The target was centromere protein 32.

Target sequence: MSSGAGTALGEHGQRVEWRKWKQQKKEEKKKWKDLKMTKKLERQRAQEEQAKRQQEEEAAAQSEDRGRHYTLSVALPGSILDNAQSPELRTYLAGQIARACAIFCVDEIVVFDEEGQDAKTVEGEFRGVGKKGQACVQLARILQYLECPQYLRKAFFPKHQDLQFAGLLNPLDSPHHMRQDEESEFREGVVVDRPTRPGQGSFVNCGMKKEVKIDKNLEPGLRVTVRLNQNQLPESKTYRGKVVSSQDPRTKAGLYWGYTVRLASCLSAVFAEAPFQDGYDLTIGTSERGSDVASAQLPNFRHALVVFGGLQGLEAGVDADPNLEVAEPSVLFDLYVNTCPNQGSRTIRTEEAILISLAALQPGLTQAGARPS

Starting minibinder sequence: DEILEILEKEFDKLYFLYHDIQRELQRFEFNDDNEEKYIILQQRLRQLRQQMFNSYDVLQYYIRIFR

The predicted pose of the binder on its target:
Amino acid sequence: MSSGAGTALGEHGQRVEWRKWKQQKKEEKKKWKDLKMTKKLERQRAQEEQAKRQQEEEAAAQSEDRGRHYTLSVALPGSILDNAQSPELRTYLAGQIARACAIFCVDEIVVFDEEGQDAKTVEGEFRGVGKKGQACVQLARILQYLECPQYLRKAFFPKHQDLQFAGLLNPLDSPHHMRQDEESEFREGVVVDRPTRPGQGSFVNCGMKKEVKIDKNLEPGLRVTVRLNQNQLPESKTYRGKVVSSQDPRTKAGLYWGYTVRLASCLSAVFAEAPFQDGYDLTIGTSERGSDVASAQLPNFRHALVVFGGLQGLEAGVDADPNLEVAEPSVLFDLYVNTCPNQGSRTIRTEEAILISLAALQPGLTQAGARPS
Amino acid sequence: DEILEILEKEFDKLYFLYHDIQRELQRFEFNDDNEEKYIILQQRLRQLRQQMFNSYDVLQYYIRIFR
Repeated sequence: MSSGAGTALGEHGQRVEWRKWKQQKKEEKKKWKDLKMTKKLERQRAQEEQAKRQQEEEAAAQSEDRGRHYTLSVALPGSILDNAQSPELRTYLAGQIARACAIFCVDEIVVFDEEGQDAKTVEGEFRGVGKKGQACVQLARILQYLECPQYLRKAFFPKHQDLQFAGLLNPLDSPHHMRQDEESEFREGVVVDRPTRPGQGSFVNCGMKKEVKIDKNLEPGLRVTVRLNQNQLPESKTYRGKVVSSQDPRTKAGLYWGYTVRLASCLSAVFAEAPFQDGYDLTIGTSERGSDVASAQLPNFRHALVVFGGLQGLEAGVDADPNLEVAEPSVLFDLYVNTCPNQGSRTIRTEEAILISLAALQPGLTQAGARPS
Repeated sequence: DEILEILEKEFDKLYFLYHDIQRELQRFEFNDDNEEKYIILQQRLRQLRQQMFNSYDVLQYYIRIFR
């Protein structure tokens, strides 16, 4: 499993077939680079096909497209929590990251283990967590909790010591974090355990005064996104709505609807385990050694990824990852940028870098992502 | 101590798997071809939710005993 030629002994065994092991690593590195090139070519072909189809669809349905059709992902090492000296400060740091990502409409946060190896080789470990993944787990748990609307948190998150101070943080105040009386086209909810009649749908707690009756009969305890009917009857005991994809508020109404959180056991897993069918089609590495962001020209994209390093930079993640035999981090990215040239401090912490970099990149990302991909 | 470590790892495994499946279900767009997949994922998620909360209760019980 750890090697294609049955050379698992090459890493830990009594006998080492060193030449076969090196050849396999070379082939893996070439495959990864070839895959990236193939995805780039496929992306270019898809963009051309989509542009032709988009022109035809625009002629047919010209009047109103409110949606945001691109996504933005951010990746960072969970080890940054180890720099905080107390559980309260760790929680506050996670809150800073969550808030920065929400402000800039980040759709995915990837927490990677910059010192880890593929966790599949360690018994008892689970996917996405390396040997020193405790900080990653803590950060991911807090980030998931903060993304969830307050009225749903008890339903989905058991009390855990990692979350003991997270409830004290201010909410993200994102569009899906709604107050009881707030009017909206969409709301997040949880399917309640309430009997339904034949041919009728389930009831959903959407954090309003009344439950929402939906168009489907779903299992209690599911988290759902509901589109509310335009006309509600004041005398009715329930509101009415339809279950829609959680992507609909973004793609159909242009609303930011929170982020998802993913764990990655190493830096290479950030790329390889992307949740999008064709992966990320714009990858941006951040580093003080990168090119001035002011001179960067962003290509059109559908799924962008911006990657941040920890205290030791992205080099630490590259050096620790056995799947990456590259000379420097810049090889991994379409763009490798310095988002704060001429900084006045010797270091910029990762939580500061996220806010600074997303601010510097926002105009380019908005322009490049707004074109149909 | 080793028992607590094993229980904590099991809880974390269930916890993140549960939230991953929940995310997949939330993104679901219904059509005639994929309704069976949605039903299967619903059933898996219900089982994972129960397993996760049960694992949490077991972990908390042993924390009280050993600490």

All structures and effects on binding described here are a prediction model's best guesses, and none was measured.

## Round 1: Tyr56Asp

Tyr56Asp, in the binder's second helix, was predicted to be harmless relative to the starting design, which remained the reference. Tyrosine had rested against target Pro158 and Lys159 and hydrogen-bonded to the Lys159 backbone, whereas aspartate reached only Pro158. A new hydrogen bond from binder Tyr15 to target Gln144 may have offset the loss.

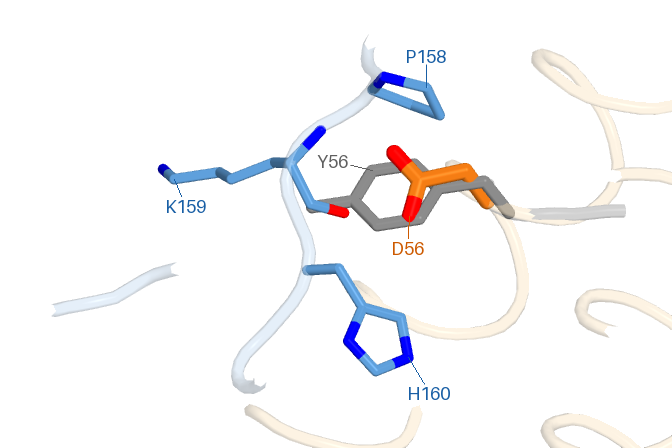
Tyr56Asp is shown with the old side chain in gray, the new one in orange, and target Pro158, Lys159 and His160 in blue. Only one of the repeated predictions is pictured each time, with dashes for its possible hydrogen bonds; a bond that most other predictions lack is treated as absent in the text.

## Round 2: Phe16Tyr

Phe16Tyr, in the first helix, ranked far worse. Phenylalanine had nestled among target Phe126, Val137, Ala140, Arg141, Gln144 and Leu263, but the variant could not be placed reliably. This largely nonpolar pocket probably had no room or suitable partner for an added hydroxyl.

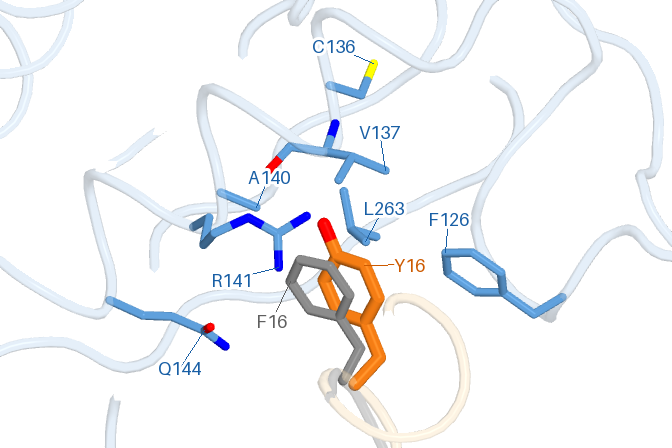
Phe16Tyr is overlaid on the reference pose among target Phe126, Val137, Ala140 and Leu263.

## Round 3: Phe53Leu

Phe53Leu, in the second helix, left predicted binding about the same and was not kept. The ring had leaned on target Pro158, which leucine only grazed, and binder Phe11 also lost contact with that proline. Close packing here appeared dispensable.

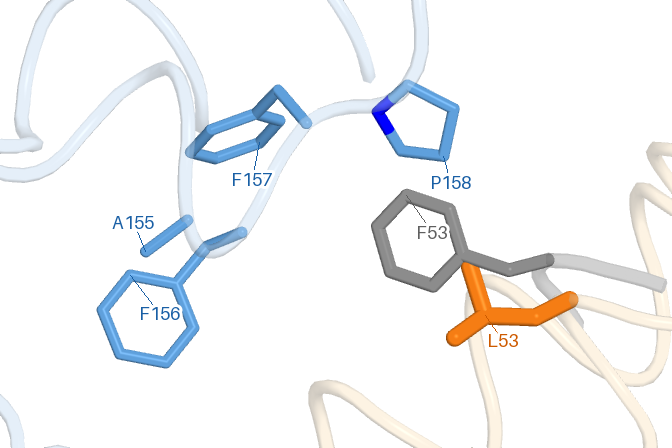
Phe53Leu is shown beside target Phe156, Phe157 and Pro158.

## Round 4: Tyr15Phe

Tyr15Phe, in the first helix, was expected to enhance affinity, and the variant became the reference. Both rings lay against target Arg141 and Phe157, while binder Asp12 gained contact with target Val137. Removing the hydroxyl may have made the ring easier to bury without sacrificing its packing.

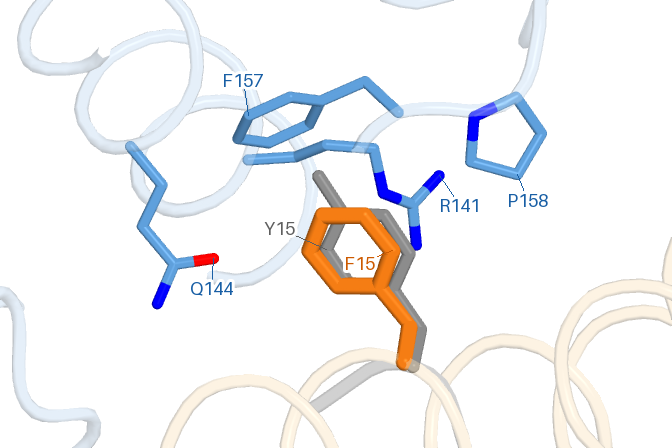
Tyr15Phe is shown with target Arg141, Gln144 and Phe157.

## Round 5: Asp12Asn

Asp12Asn, in the first helix, ranked level with the reference and was not adopted. Aspartate had formed a salt bridge with target Arg141 and touched Phe126 and Val137. Asparagine made only a hydrogen bond to Arg141, suggesting that a neutral polar partner was enough for this arginine.

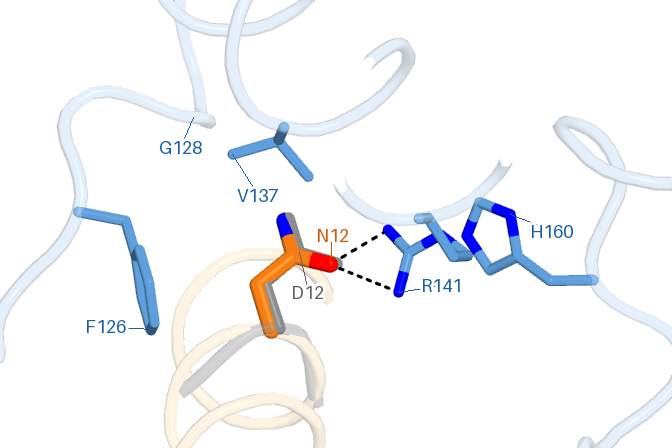
Asp12Asn is shown near target Phe126, Val137 and Arg141.

## Round 6: Gln26Arg

Gln26Arg, late in the first helix, was predicted to be harmless but was not carried forward. A hydrogen bond to target Glu188 became a salt bridge, the backbone bonds to target Ser246 persisted, and binder Gln22 gained a hydrogen bond to the backbone of target Arg223. However, the new positive charge also sat near Arg223, so attraction and repulsion may have cancelled.

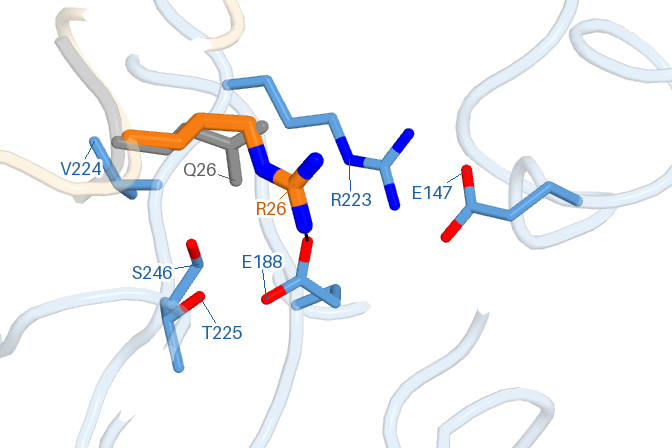
Gln26Arg is shown with target Glu188, Arg223 and Ser246.

## Round 7: Arg46Phe

With Arg46Phe, in the second helix, predicted binding was stronger, and the change joined Tyr15Phe in the reference. A salt bridge to target Glu219 gave way to ring packing against Glu219 and Pro220. Salt bridges exposed to water often contribute little, so covering this loop may have been worth more.

Elsewhere, binder Phe30 gained contact with target Val244, and binder Glu35 and Tyr38 with target Lys216. Binder Leu25 and Leu45 parted from target Leu222, and binder Asp12 from target Val137. The benefit therefore need not have been purely local.

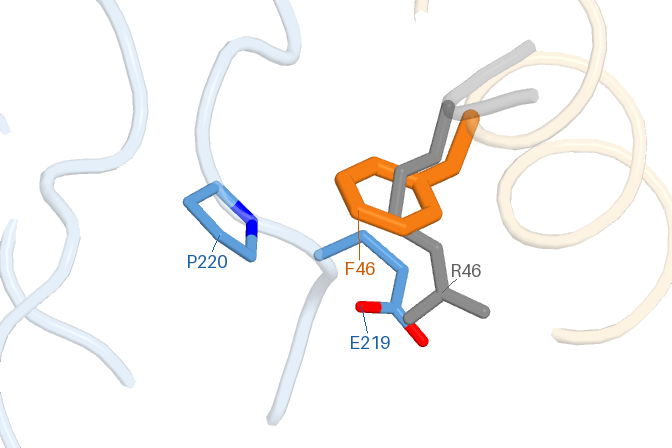
Arg46Phe is shown beside target Glu219 and Pro220.

## Round 8: Glu29His

Glu29His, in the loop between the binder's helices, was expected to reduce affinity sharply. Glutamate had sat near the similarly charged target Asp248, so replacing it might have relieved repulsion, yet no dependable binding mode emerged. The contacts did not explain this result.

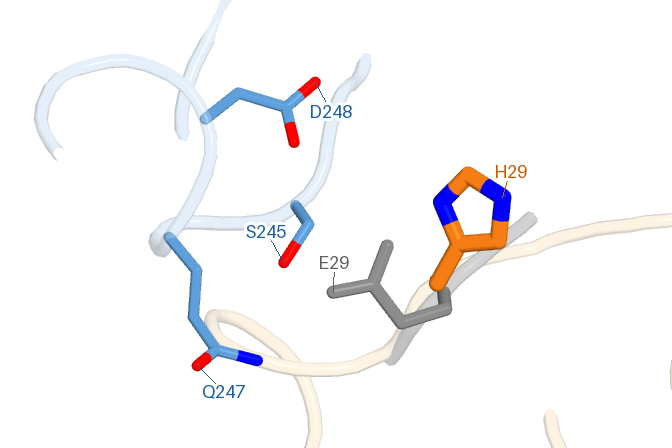
Glu29His is overlaid on the reference pose near target Ser245, Gln247 and Asp248.

## Round 9: Gln26Arg

Gln26Arg, now made in the binder carrying Phe46, ranked far worse. Arginine again paired with target Glu188 close to Arg223, but this time the binder shifted. Binder Arg23 lost its salt bridge to target Glu147 and moved away from Arg223, and binder Phe30 lost contact with target Val243. Since the local contacts resembled those of round 6, the interface formed with Phe46 may have been less able to accommodate the same change.

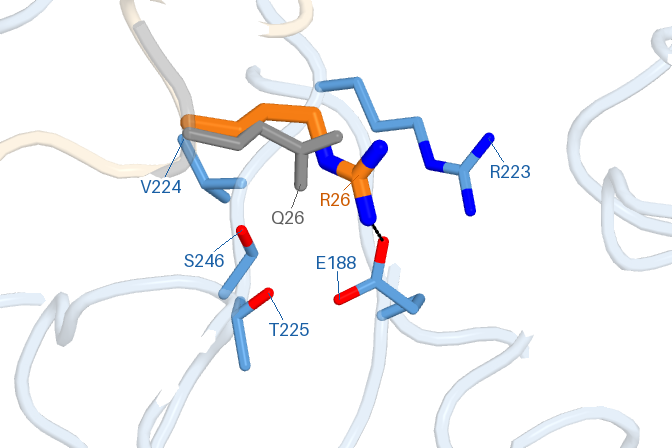
Gln26Arg is shown among target Glu188, Arg223, Thr225 and Ser246.

## Round 10: Phe16Tyr

Repeated on the current reference, Phe16Tyr was again predicted to be very harmful. The binder took up a different position, with tyrosine out of the pocket and only brushing target Ser265 and Glu273. This supported the inference that the pocket disfavored a hydroxyl.

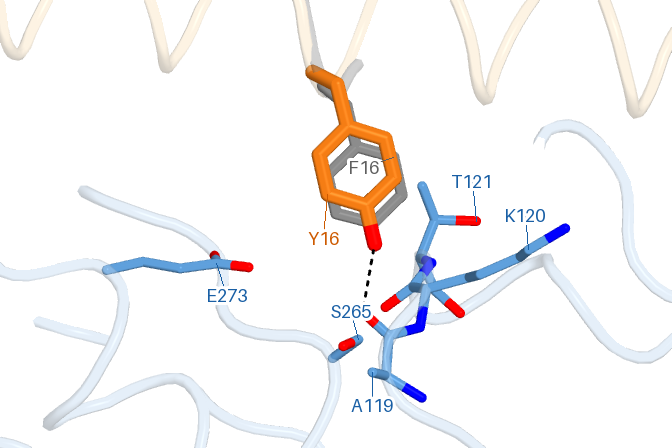
Phe16Tyr is shown near target Ser265 and Glu273, with the reference binder overlaid on the variant's pose.

## Round 11: Val58Ile

Val58Ile, in the second helix, made no appreciable difference to the ranking and was not kept. Neither side chain touched the target consistently, so the extra methyl group presumably had little to act on.

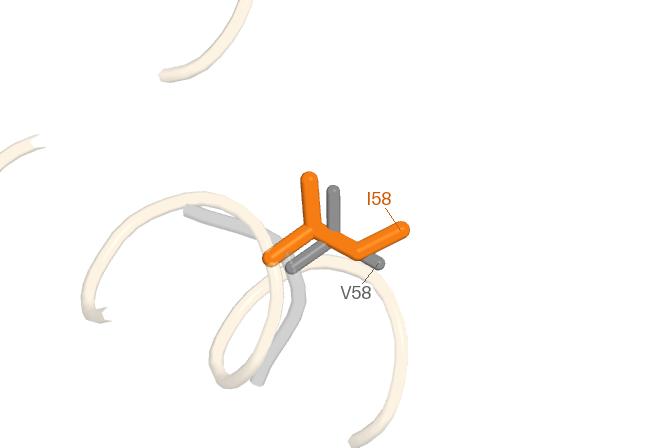
Val58Ile is shown with no target residue close enough to draw.

## Round 12: Lys9Arg

Lys9Arg, in the first helix, was expected to leave affinity essentially unchanged, and the reference stood. Lysine's salt bridge to target Glu125 was replaced by arginine's contact with target Val129. That charge pair seemed replaceable.

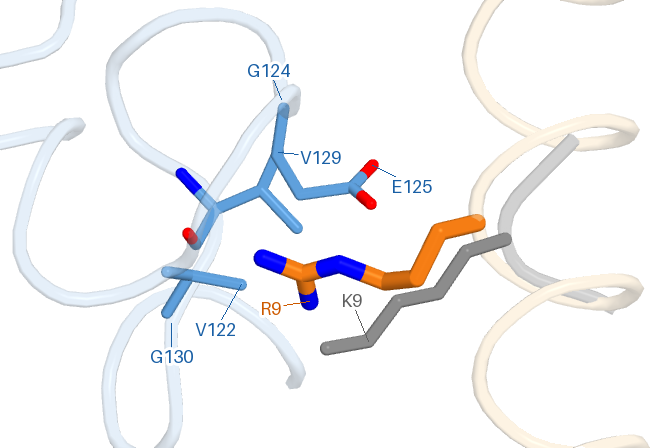
Lys9Arg is shown near target Glu125 and Val129.

## Round 13: Arg23Gln

Arg23Gln, in the first helix, ranked about the same and was not adopted. Glutamine gave up the salt bridge to target Glu147 but also removed a positive charge from beside target Arg223, possibly an even trade. It still touched target Thr260 and hydrogen-bonded to the target backbone at Val261 instead of Tyr259. Binder Gln26 lost its packing against target Ser246.

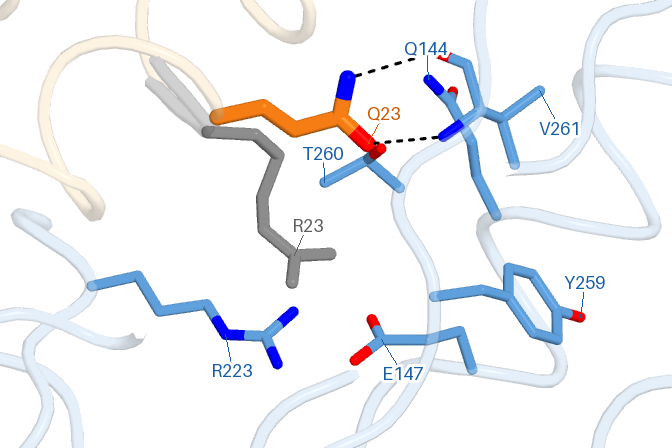
Arg23Gln is shown with target Glu147, Arg223, Thr260 and Val261.

## Round 14: Gln42Arg

Predicted binding was weaker with Gln42Arg, in the second helix. Glutamine had fitted against target Leu218, Glu219 and Leu222 and hydrogen-bonded to the Glu219 backbone. Arginine gained a salt bridge to Glu219, but left Leu222 and bonded to the backbone of target Asn217 instead.

Although binder Leu25 regained target Leu222, binder Glu35 and Tyr38 lost target Lys216, and binder Gln26 no longer packed against target Ser246. The added charge pair apparently did not make up for the altered fit.

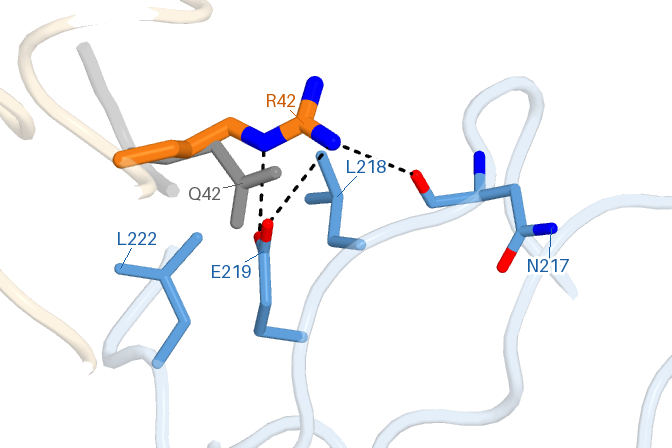
Gln42Arg is shown beside target Asn217, Leu218, Glu219 and Leu222.

## Round 15: Phe16Val

Phe16Val was expected to reduce affinity greatly. With the ring removed from the pocket between target Phe126 and Leu263, the binder found no convincing placement. Valine was probably too short to fill the site, and it is also less suited to a helix.

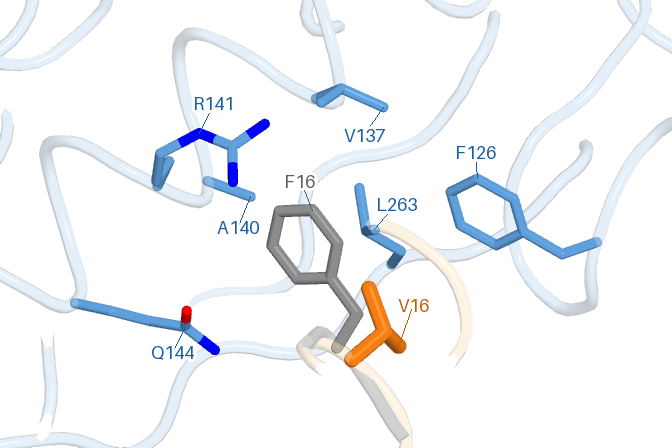
Phe16Val is overlaid on the reference pose among target Phe126, Val137, Arg141 and Leu263.

## Round 16: Lys13Val

Lys13Val, in the first helix, was predicted to be harmless and left the reference in place. Valine touched target Phe126 as lysine had, although the binder shifted and its Tyr38 gained contact with target Leu222. Lysine's hydrocarbon portion had probably supplied the contact, making its charge unnecessary.

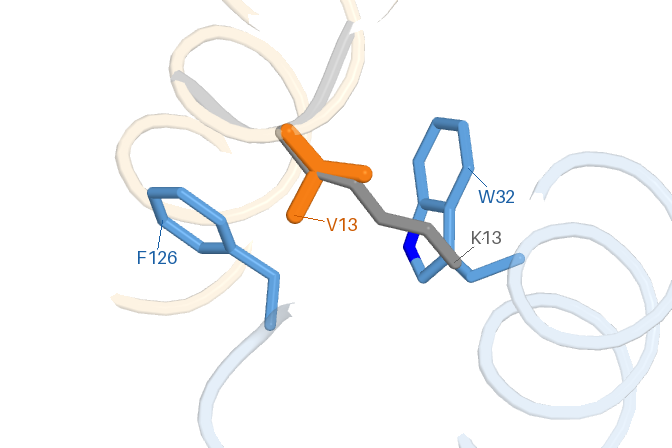
Lys13Val is shown near target Trp32 and Phe126, with the reference binder overlaid on the variant's pose.

## Round 17: Arg27Leu

Arg27Leu, near the end of the first helix, was predicted to be harmful. Leucine still touched target Gln247, but the hydrogen bond from the binder backbone to target Ser245 disappeared, as did the salt bridge between binder Arg23 and target Glu147. Neither bond involved the replaced side chain, suggesting an indirect effect on how the helix was seated.

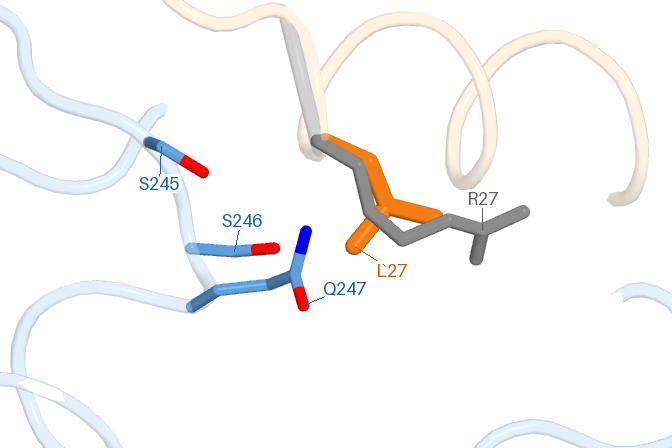
Arg27Leu is shown near target Ser245 and Gln247, with the reference binder overlaid on the variant's pose.

## The resulting design

The best design carried Tyr15Phe and Arg46Phe. It ranked better than the starting design, and its interface was predicted with confidence.

Final sequence: DEILEILEKEFDKLFFLYHDIQRELQRFEFNDDNEEKYIILQQRLFQLRQQMFNSYDVLQYYIRIFR

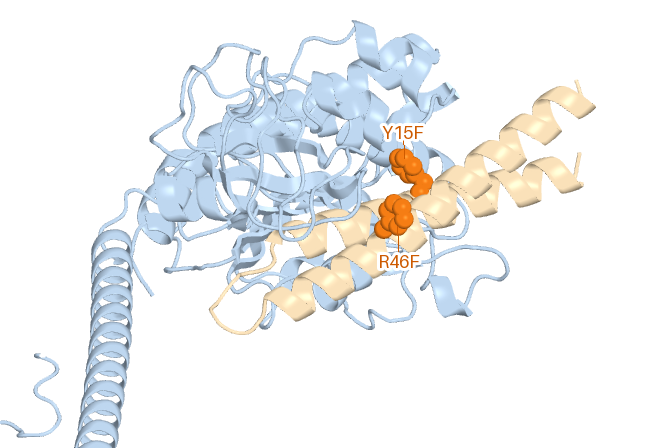
The final complex is shown with the target in pale blue, the binder in pale orange, and the Tyr15Phe and Arg46Phe side chains as orange spheres.

The predictions favored phenylalanine at binder position 16, the apparent anchor in the pocket lined by target Phe126, Val137, Ala140 and Leu263. They also preferred phenylalanine to tyrosine at 15, against target Arg141 and Phe157, and to arginine at 46, against target Glu219 and Pro220. Around these rings, they favored keeping the binder's polar residues: Gln26 by target Glu188 and Ser246, Gln42 along the target's Glu219 loop, Arg27 by target Gln247, and, for unclear reasons, Glu29.

Binder positions 9, 12, 13, 23, 53, 56 and 58 each tolerated the one change tried. The predictions argued against tyrosine or valine at 16, leucine at 27, histidine at 29, arginine at 42, and arginine at 26 once Phe46 was present. Overall, they favored well-fitted nonpolar rings and preserved backbone hydrogen bonds at positions 27 and 42 over additional salt bridges.